Editing a helical minibinder against a bacterial transcriptional regulator

The target is a transcriptional regulator from Bacillota, possibly just one domain of it.

Target sequence: MDTTRRLPDGELAVMQALWDLEPPVTSGELQQQLKESHPMALTTLLTVLTRLADKEFVKIEKEGRSSRYFPLITRESYLAGQSRRFLDQLCGGSLSAFAAALCDSGLTREELDELRDLLERGTL

Starting binder: QESSEEIKEKIKKYLEKAEKKVKTFKKGIGGFYLKLFNLVKKIVKKIKDPKLALKIAEKFVDFLFN

Structure prediction before any mutation:
Amino acid sequence: MDTTRRLPDGELAVMQALWDLEPPVTSGELQQQLKESHPMALTTLLTVLTRLADKEFVKIEKEGRSSRYFPLITRESYLAGQSRRFLDQLCGGSLSAFAAALCDSGLTREELDELRDLLERGTL
Amino acid sequence: QESSEEIKEKIKKYLEKAEKKVKTFKKGIGGFYLKLFNLVKKIVKKIKDPKLALKIAEKFVDFLFN
Repeated sequence: MDTTRRLPDGELAVMQALWDLEPPVTSGELQQQLKESHPMALTTLLTVLTRLADKEFVKIEKEGRSSRYFPLITRESYLAGQSRRFLDQLCGGSLSAFAAALCDSGLTREELDELRDLLERGTL
Repeated sequence: QESSEEIKEKIKKYLEKAEKKVKTFKKGIGGFYLKLFNLVKKIVKKIKDPKLALKIAEKFVDFLFN
């Protein structure tokens, strides 16, 4: 399971809808949740869900002729991975070296603490 | 070979591109990306070495799109 992977926008939109609902979730509930922000045809949604399942972001459980969907990755875990990826891309994976460079840049202690919280906790 | 003014213009373009992308994120995670953008913008403004500032702005755009 690779939580540092950036999801394409359509896949991320589906995950955001899934995180806002109580599992188990149906494709109809997802389509309705997406209607205002990222509307998509049911066939497109099902394709995106399959891609997310292949990436181990979603678990698909069959219930007769229909399916139920579960997130395998929490919103918080996804953002923690994005924080790690940000660190890797900006400073080669070293938080202490990145922090030292930022201290030389003249950032305030409050700004450095905010950055640390965002990068280490992955929370909003 | 690049002048300080050319580097500053490139930084501005990267930050504008980043801002546009960040604004596309939905409320559930948009706060995270907006906080990162605001922090990167502050860092870029405070860094004395313009080539380092440009590199950070460029890497942030790469982070957002790739």

Every structure and binding outcome here comes from computation, and nothing has been measured.

The binder has 66 residues and three helices. Its first helix offers Lys21 to target Asp9, and the loop that follows sets Phe25 and Ile29 against target Leu12. The second helix follows a largely hydrophobic surface: binder Phe32 lies by target Leu79, binder Leu36 and Val40 by target Phe86, and binder Leu39 by target Leu115. Binder Lys42 and Lys46 pair with target Glu111. From the third helix, Phe60 and Phe63 meet target Phe86, and Lys59 rests on target Leu90. Each step edits the best design so far and is compared with it.

1. What does p.Phe32Lys/p.Lys46Arg/p.Asn66Phe do to the starting design? Result: it is far less likely to bind, by the model. The binder can no longer be placed reliably, so there are no new contacts to read. Its Phe32 originally sits among target Leu79, Gln82, Ser83 and Leu124, where a charged lysine would plausibly fit badly, but the other edits may share the blame.

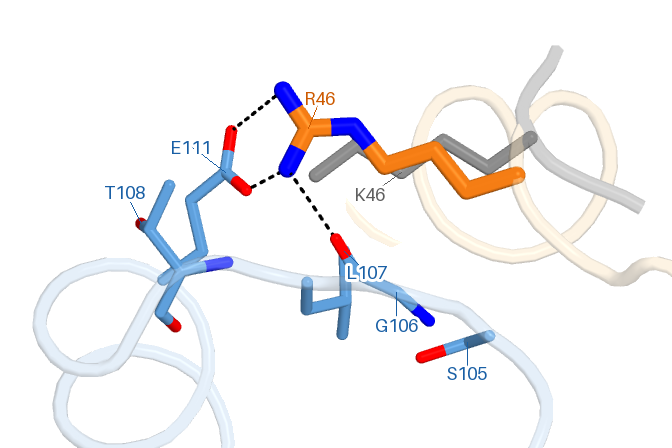
The p.Lys46Arg edit near target Gly106, Leu107 and Glu111, with the old side chain gray, the new one orange and target residues blue, as in all the close-ups. Only one of the repeated predictions is pictured each time, with dashes for its possible hydrogen bonds; a bond that most other predictions lack is treated as absent in the text.

2. How does the second helix take p.Leu36Val/p.Lys46Phe? Result: computed binding is about the same, and neither edit is kept. The shorter Val36 still touches target Phe86 but lets go of target Leu118. Binder Phe46 stays on target Leu107 without the salt bridge to Glu111. That charge pair looks dispensable, although the edits could be offsetting each other.

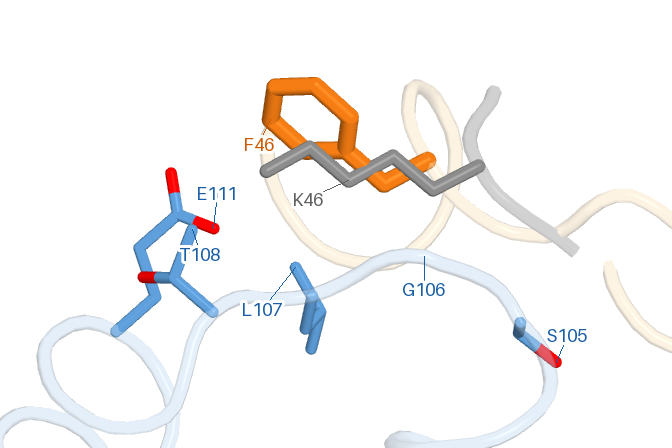
The p.Lys46Phe edit beside target Leu107 and Glu111.

3. What about exchanging one positive residue for another in the third helix, p.Lys59Arg? Result: predicted affinity is higher, and the edit is carried forward. The lysine simply leans on target Leu90. Arginine also lies against target Gln89 and hydrogen-bonds to the backbone of Leu90. Its longer reach and flat guanidinium group probably suit the end of this target helix, where backbone carbonyls tend to be free.

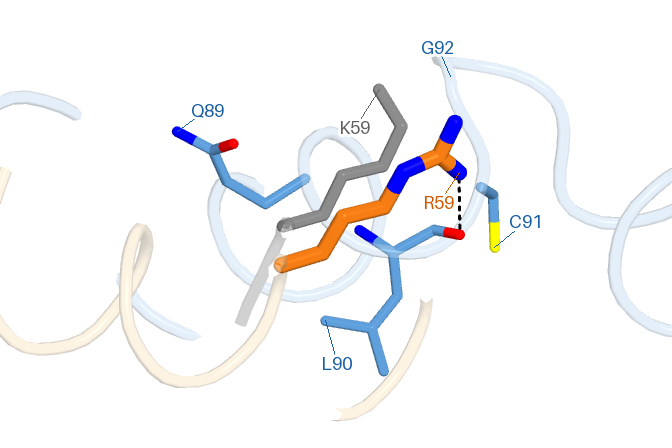
The p.Lys59Arg edit with target Gln89, Leu90, Cys91 and Gly92.

4. How does the loop before the second helix respond to p.Lys27Gly/p.Ile29Leu? Result: the modelled interface deteriorates, and the edits are dropped. Binder Leu29 keeps target Leu12, Gln16 and Leu79 but misses Arg75, which isoleucine reaches. Position 27 has little contact either way. A poorer fit at 29 or a floppier loop from the glycine could each be responsible.

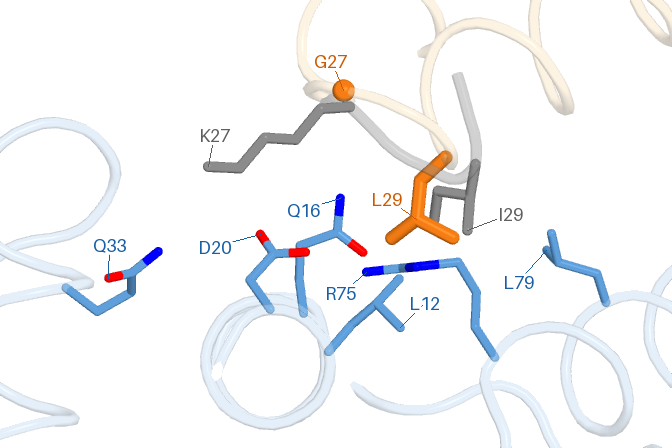
The p.Ile29Leu and p.Lys27Gly edits near target Leu12, Gln16, Arg75 and Leu79.

5. What happens with p.Leu39His, midway along the second helix? Result: computed binding goes down sharply, so leucine stays. Histidine retains the contact with target Leu115 and adds Glu114, so lost contacts do not explain the drop. A polar ring may be costly to bury against a surface that suits an aliphatic side chain.

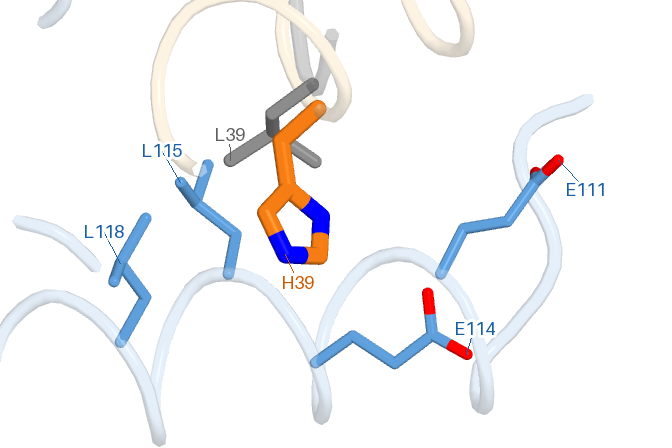
The p.Leu39His edit among target Glu114, Leu115 and Leu118.

6. One turn along, what is the effect of p.Lys42Phe? Result: the calculation favors it, and it joins the best design so far. Binder Lys42, by now paired with target Glu114, gives way to a ring that rests against target Glu111. An exposed salt bridge is often worth little, and covering the glutamate's carbon chain may be worth more. Binder Leu36 also gains target Leu124, while some neighboring contacts lapse.

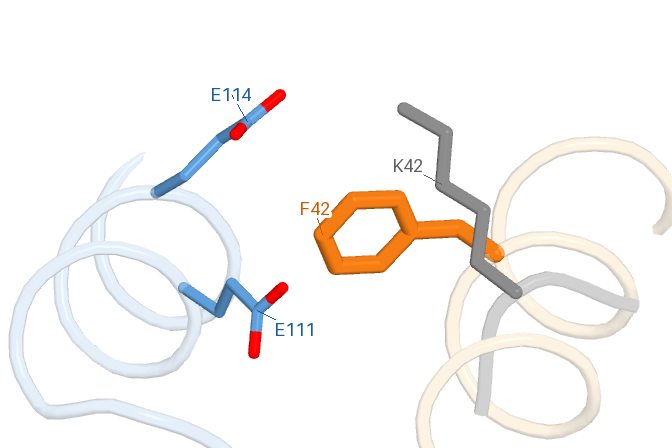
The p.Lys42Phe edit next to target Glu111 and Glu114.

7. How does p.Arg59His compare with the arginine? Result: the design is less likely to bind, by the model, and Arg59 remains. Histidine only grazes target Gln89 and gives up the packing on Leu90. It is probably too short to span the gap.

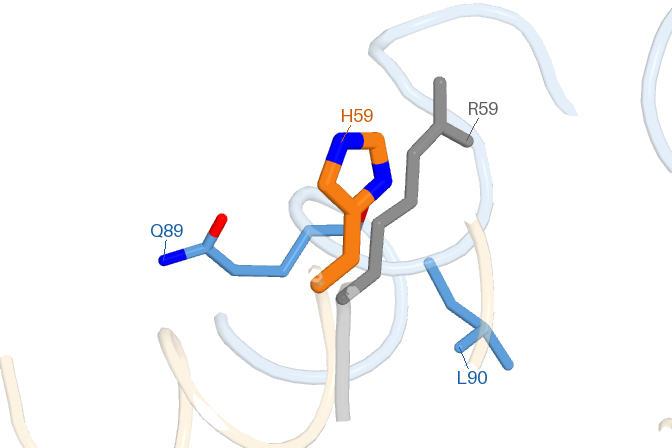
The p.Arg59His edit facing target Gln89 and Leu90.

8. What comes of p.Leu52Phe, early in the third helix? Result: predicted affinity is essentially unchanged, and leucine is retained. Binder Leu52 hardly reaches target Ala101 and Ser105, whereas phenylalanine settles against both and against Leu102. The contacts do not reveal why the added packing brings no gain.

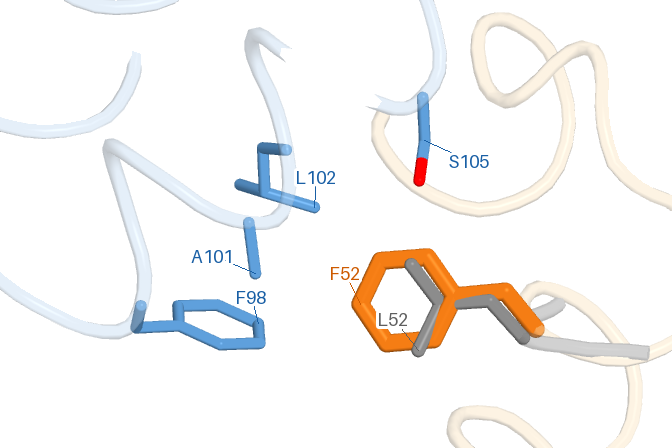
The p.Leu52Phe edit near target Ala101, Leu102 and Ser105.

9. And the same edit in company, as p.Leu36Ala/p.Leu52Phe/p.Phe60Leu? Result: the modelled interface improves, and all three are carried forward. Binder Phe52 now reaches target Phe98 as well as Ala101 and Leu102. Binder Ala36 keeps target Phe86 but loses Leu124, and binder Leu60 only brushes Phe86. Since Phe52 alone makes no difference, trimming the residues around target Phe86 may let the binder seat differently, though no single edit can be credited.

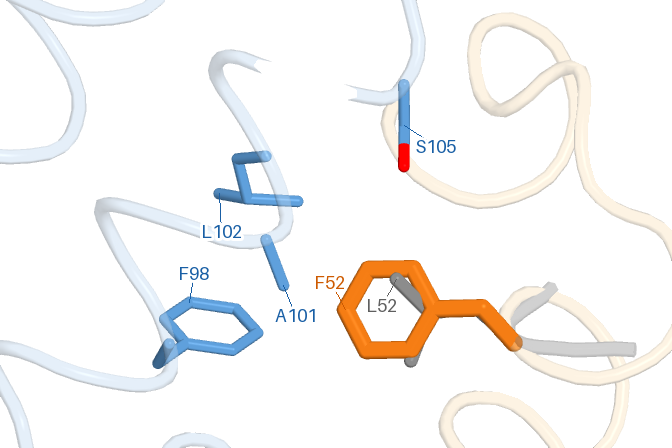
The p.Leu52Phe edit with target Phe98, Ala101 and Leu102.

10. In this new setting, what does p.Phe52Val do? Result: computed binding goes down, so Phe52 stays. Valine withdraws from target Phe98, Ala101 and Leu102, leaving a faint touch on Ser105. Leucine matches phenylalanine in the earlier design, so this may show a need for reach rather than for a ring.

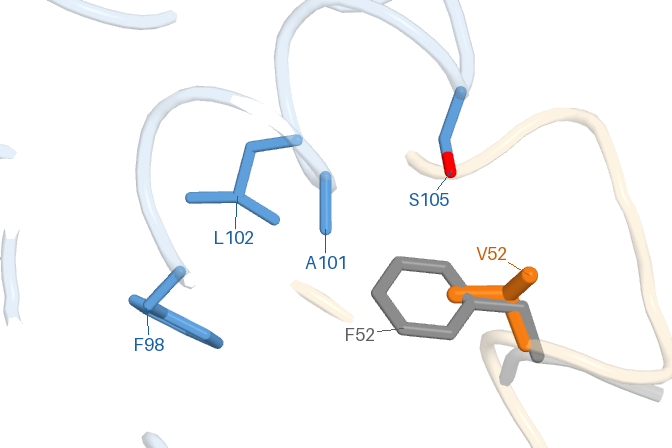
The p.Phe52Val edit opposite target Phe98, Ala101, Leu102 and Ser105.

11. What follows from reversing a charge with p.Lys46Asp? Result: the edit is strongly disfavored by the calculation and is discarded. Binder Lys46 lies along target Leu107 and forms a salt bridge with Glu111. Aspartate loses the packing and puts a negative charge near that glutamate. With phenylalanine tolerated here in step 2, repulsion and lost packing are likelier causes than the missing salt bridge.

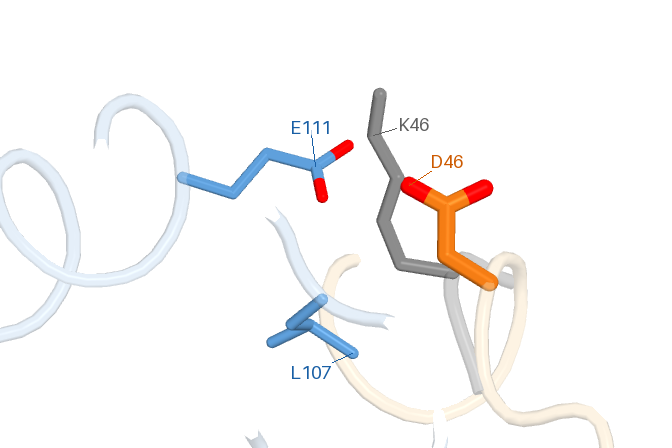
The p.Lys46Asp edit beside target Leu107 and Glu111.

12. How does p.Leu39Phe/p.Arg59Glu/p.Asp62Tyr fare? Result: predicted affinity is much lower, and none of it is kept. Binder Phe39 trades target Leu118 for Leu90, and binder Tyr62 settles on target Gln89. Binder Glu59 also touches Gln89 but loses the packing and backbone hydrogen bond at target Leu90. A carboxylate cannot donate that bond, which makes it one suspect among the three edits.

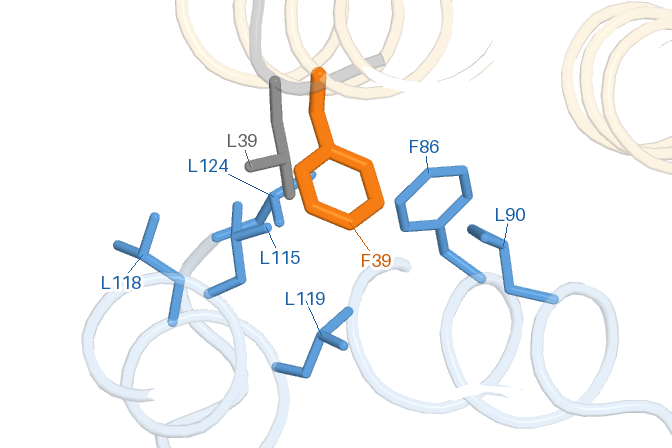
The p.Leu39Phe edit among target Phe86, Leu90, Leu115 and Leu118.

13. What about p.Lys26Pro/p.Ala36Leu, which alters the loop and restores an original residue? Result: the modelled interface deteriorates badly, so the pair is set aside. Binder Pro26 leaves target Ser37 for Leu12 and Ala13, while binder Ile29 loses target Gln16. Binder Leu36 regains target Leu124. Proline may distort the loop, or leucine may crowd the revised interface; this step cannot separate the two.

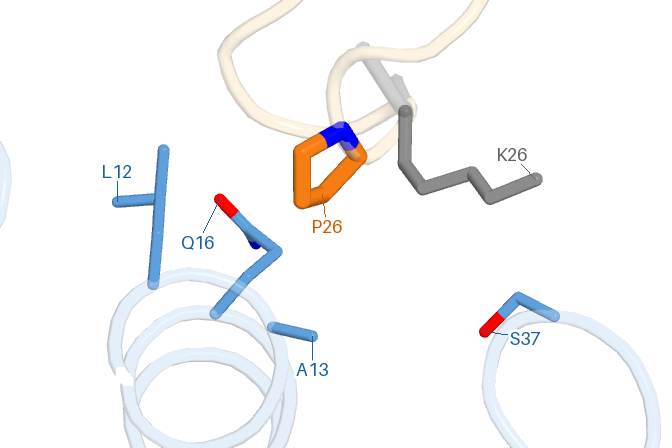
The p.Lys26Pro edit near target Leu12, Ala13, Gln16 and Ser37.

14. Where does p.Phe32Gln/p.Leu39Tyr/p.Phe65Lys lead? Result: binding becomes far less likely, by the model, and the edits are abandoned. No dependable binding arrangement emerges. Binder Phe32 and Leu39 both face target leucines, and both become more polar, while binder Phe65 had a backbone hydrogen bond to target Arg6. As in step 1, losing Phe32 coincides with losing the arrangement, but again it is not the only change.

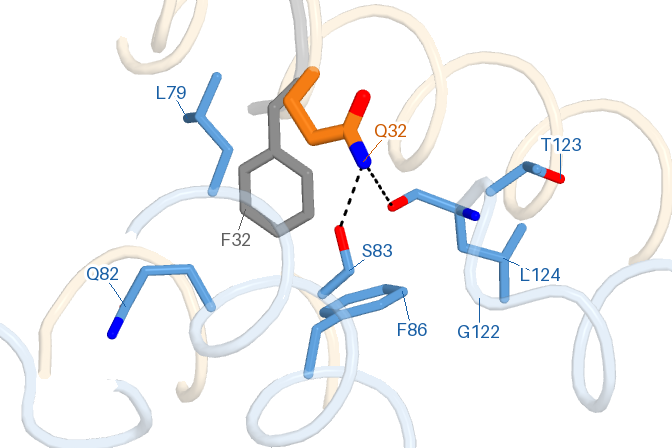
The p.Phe32Gln edit with target Leu79, Gln82, Ser83 and Leu124.

15. What does p.Gly31Asp/p.Ile43Leu bring to the second helix? Result: computed binding goes up, and both edits enter the best design so far. Binder position 43 shifts from target Leu115 to Leu90 and Leu107. Binder Phe42 gains target Leu107 too, and binder Lys46 makes a backbone hydrogen bond with target Gly106. Leucine's shape may fit better here. Binder Asp31 has no stable target contact but could steady the start of its helix, so either edit may contribute.

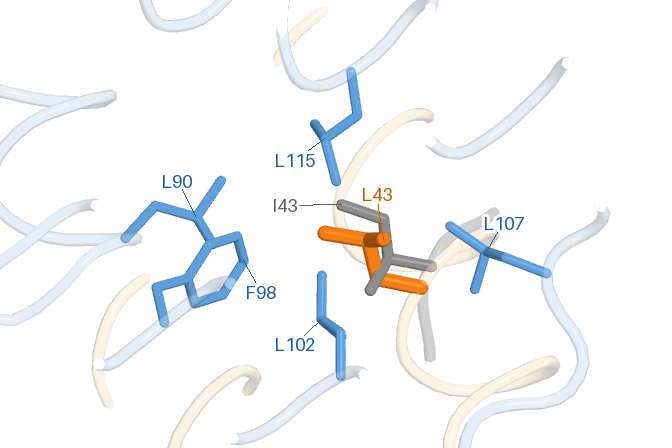
The p.Ile43Leu edit among target Leu90, Leu107 and Leu115.

16. What if position 59 returns to its original residue, p.Arg59Lys? Result: the calculation disfavors the reversal, and arginine stays. Lysine still rests on target Leu90, but its hydrogen bond goes to the backbone of Gln89 instead. Further off, binder Phe42 loses target Leu107 and binder Leu43 loses target Leu90. Together with step 3, this suggests that arginine's geometry matters beyond its charge.

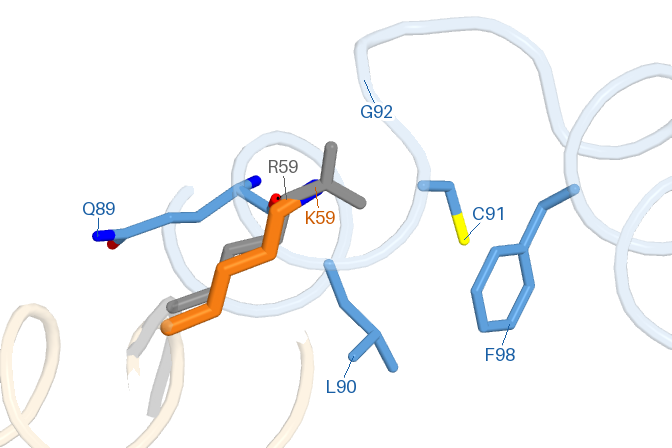
The p.Arg59Lys edit with target Gln89, Leu90 and Cys91.

17. How does p.Lys26His/p.Arg59Trp/p.Phe63Asp play out? Result: predicted affinity falls steeply, and the edits are left behind. Binder His26 hydrogen-bonds to target Gln16, and binder Trp59 covers target Phe86, Gln89 and Leu90 but lacks arginine's bond to the Leu90 backbone. Binder Asp63 gains a salt bridge to target Arg85 while surrendering the ring's packing on Gln82, Arg85 and Phe86. The new polar links probably cannot repay these losses, though the blame cannot be divided.

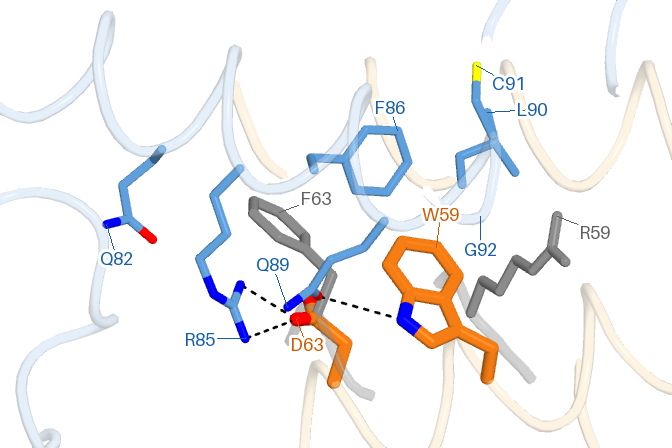
The p.Arg59Trp and p.Phe63Asp edits near target Arg85, Phe86, Gln89 and Leu90.

18. What do two conservative edits, p.Lys26Arg/p.Ile56Met, do? Result: the design is less likely to bind, by the model, and neither is adopted. Binder Arg26 packs against target Gln16 and adds a salt bridge to Asp20 and a hydrogen bond to Ser37. Binder Met56 touches target Leu90 and Phe98, just as isoleucine does. The contacts leave the decline unexplained.

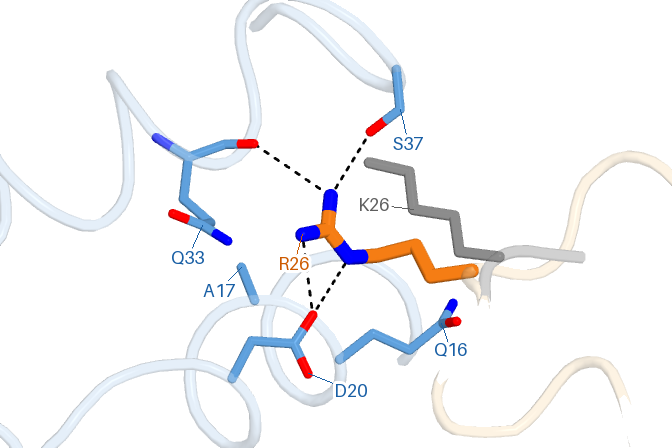
The p.Lys26Arg edit beside target Gln16, Asp20 and Ser37.

19. How does the second helix respond to p.Ala36Gln/p.Lys46Arg? Result: computed binding goes down, and the best design so far stands. Binder Gln36 brings a polar amide against target Phe86. Binder Arg46 keeps target Leu107 and the Glu111 salt bridge but loses the backbone hydrogen bond to Gly106, and binder Phe42 comes off target Leu107. Either change could account for the decline.

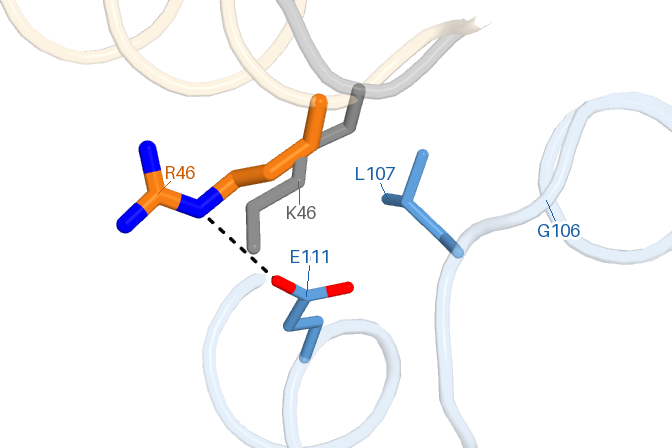
The p.Lys46Arg edit with target Gly106, Leu107 and Glu111.

The best design overall comes from step 15 and carries p.Gly31Asp/p.Leu36Ala/p.Lys42Phe/p.Ile43Leu/p.Leu52Phe/p.Lys59Arg/p.Phe60Leu. Its predicted affinity is far higher than that of the starting design, and its interface is modelled with confidence.

Final binder: QESSEEIKEKIKKYLEKAEKKVKTFKKGIGDFYLKAFNLVKFLVKKIKDPKFALKIAERLVDFLFN

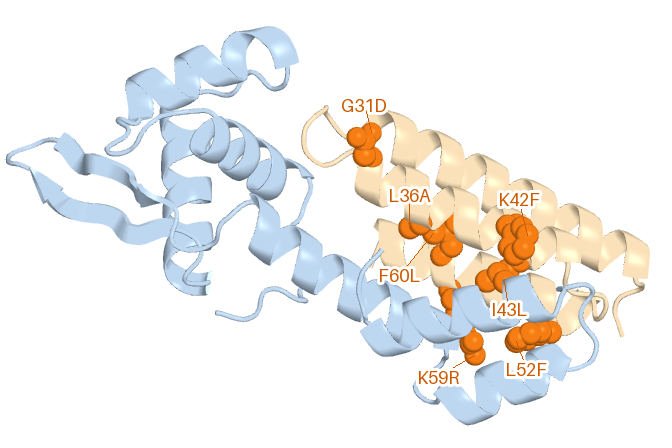
The whole final complex, with the target pale blue, the binder pale orange and side chains that differ from the start as orange spheres.

What does this target want from a binder? The predictions favor broad hydrophobic cover. Binder Ile29 and Phe32 take the region around target Leu79, while binder Ala36, Leu39, Val40 and Phe63 surround target Phe86. Binder Leu43 and Ile56 meet target Leu90, and binder Phe52 reaches target Phe98 and Leu102. Single edits support an aliphatic leucine at 39 and something longer than valine at 52. The case for rings at 32 and 63, and for smaller residues at 36 and 60, rests on combined edits.

At the edges, the calculation favors arginine at binder position 59, hydrogen-bonded to the backbone of target Leu90, and phenylalanine over lysine at 42. Position 46 is well served by a side chain that can lie along target Leu107, such as lysine. The predictions argue against an acid there, close to target Glu111, against histidine at 39 or 59, and more tentatively against polar replacements for the interface rings. Extra contacts or salt bridges alone are no promise of better computed binding.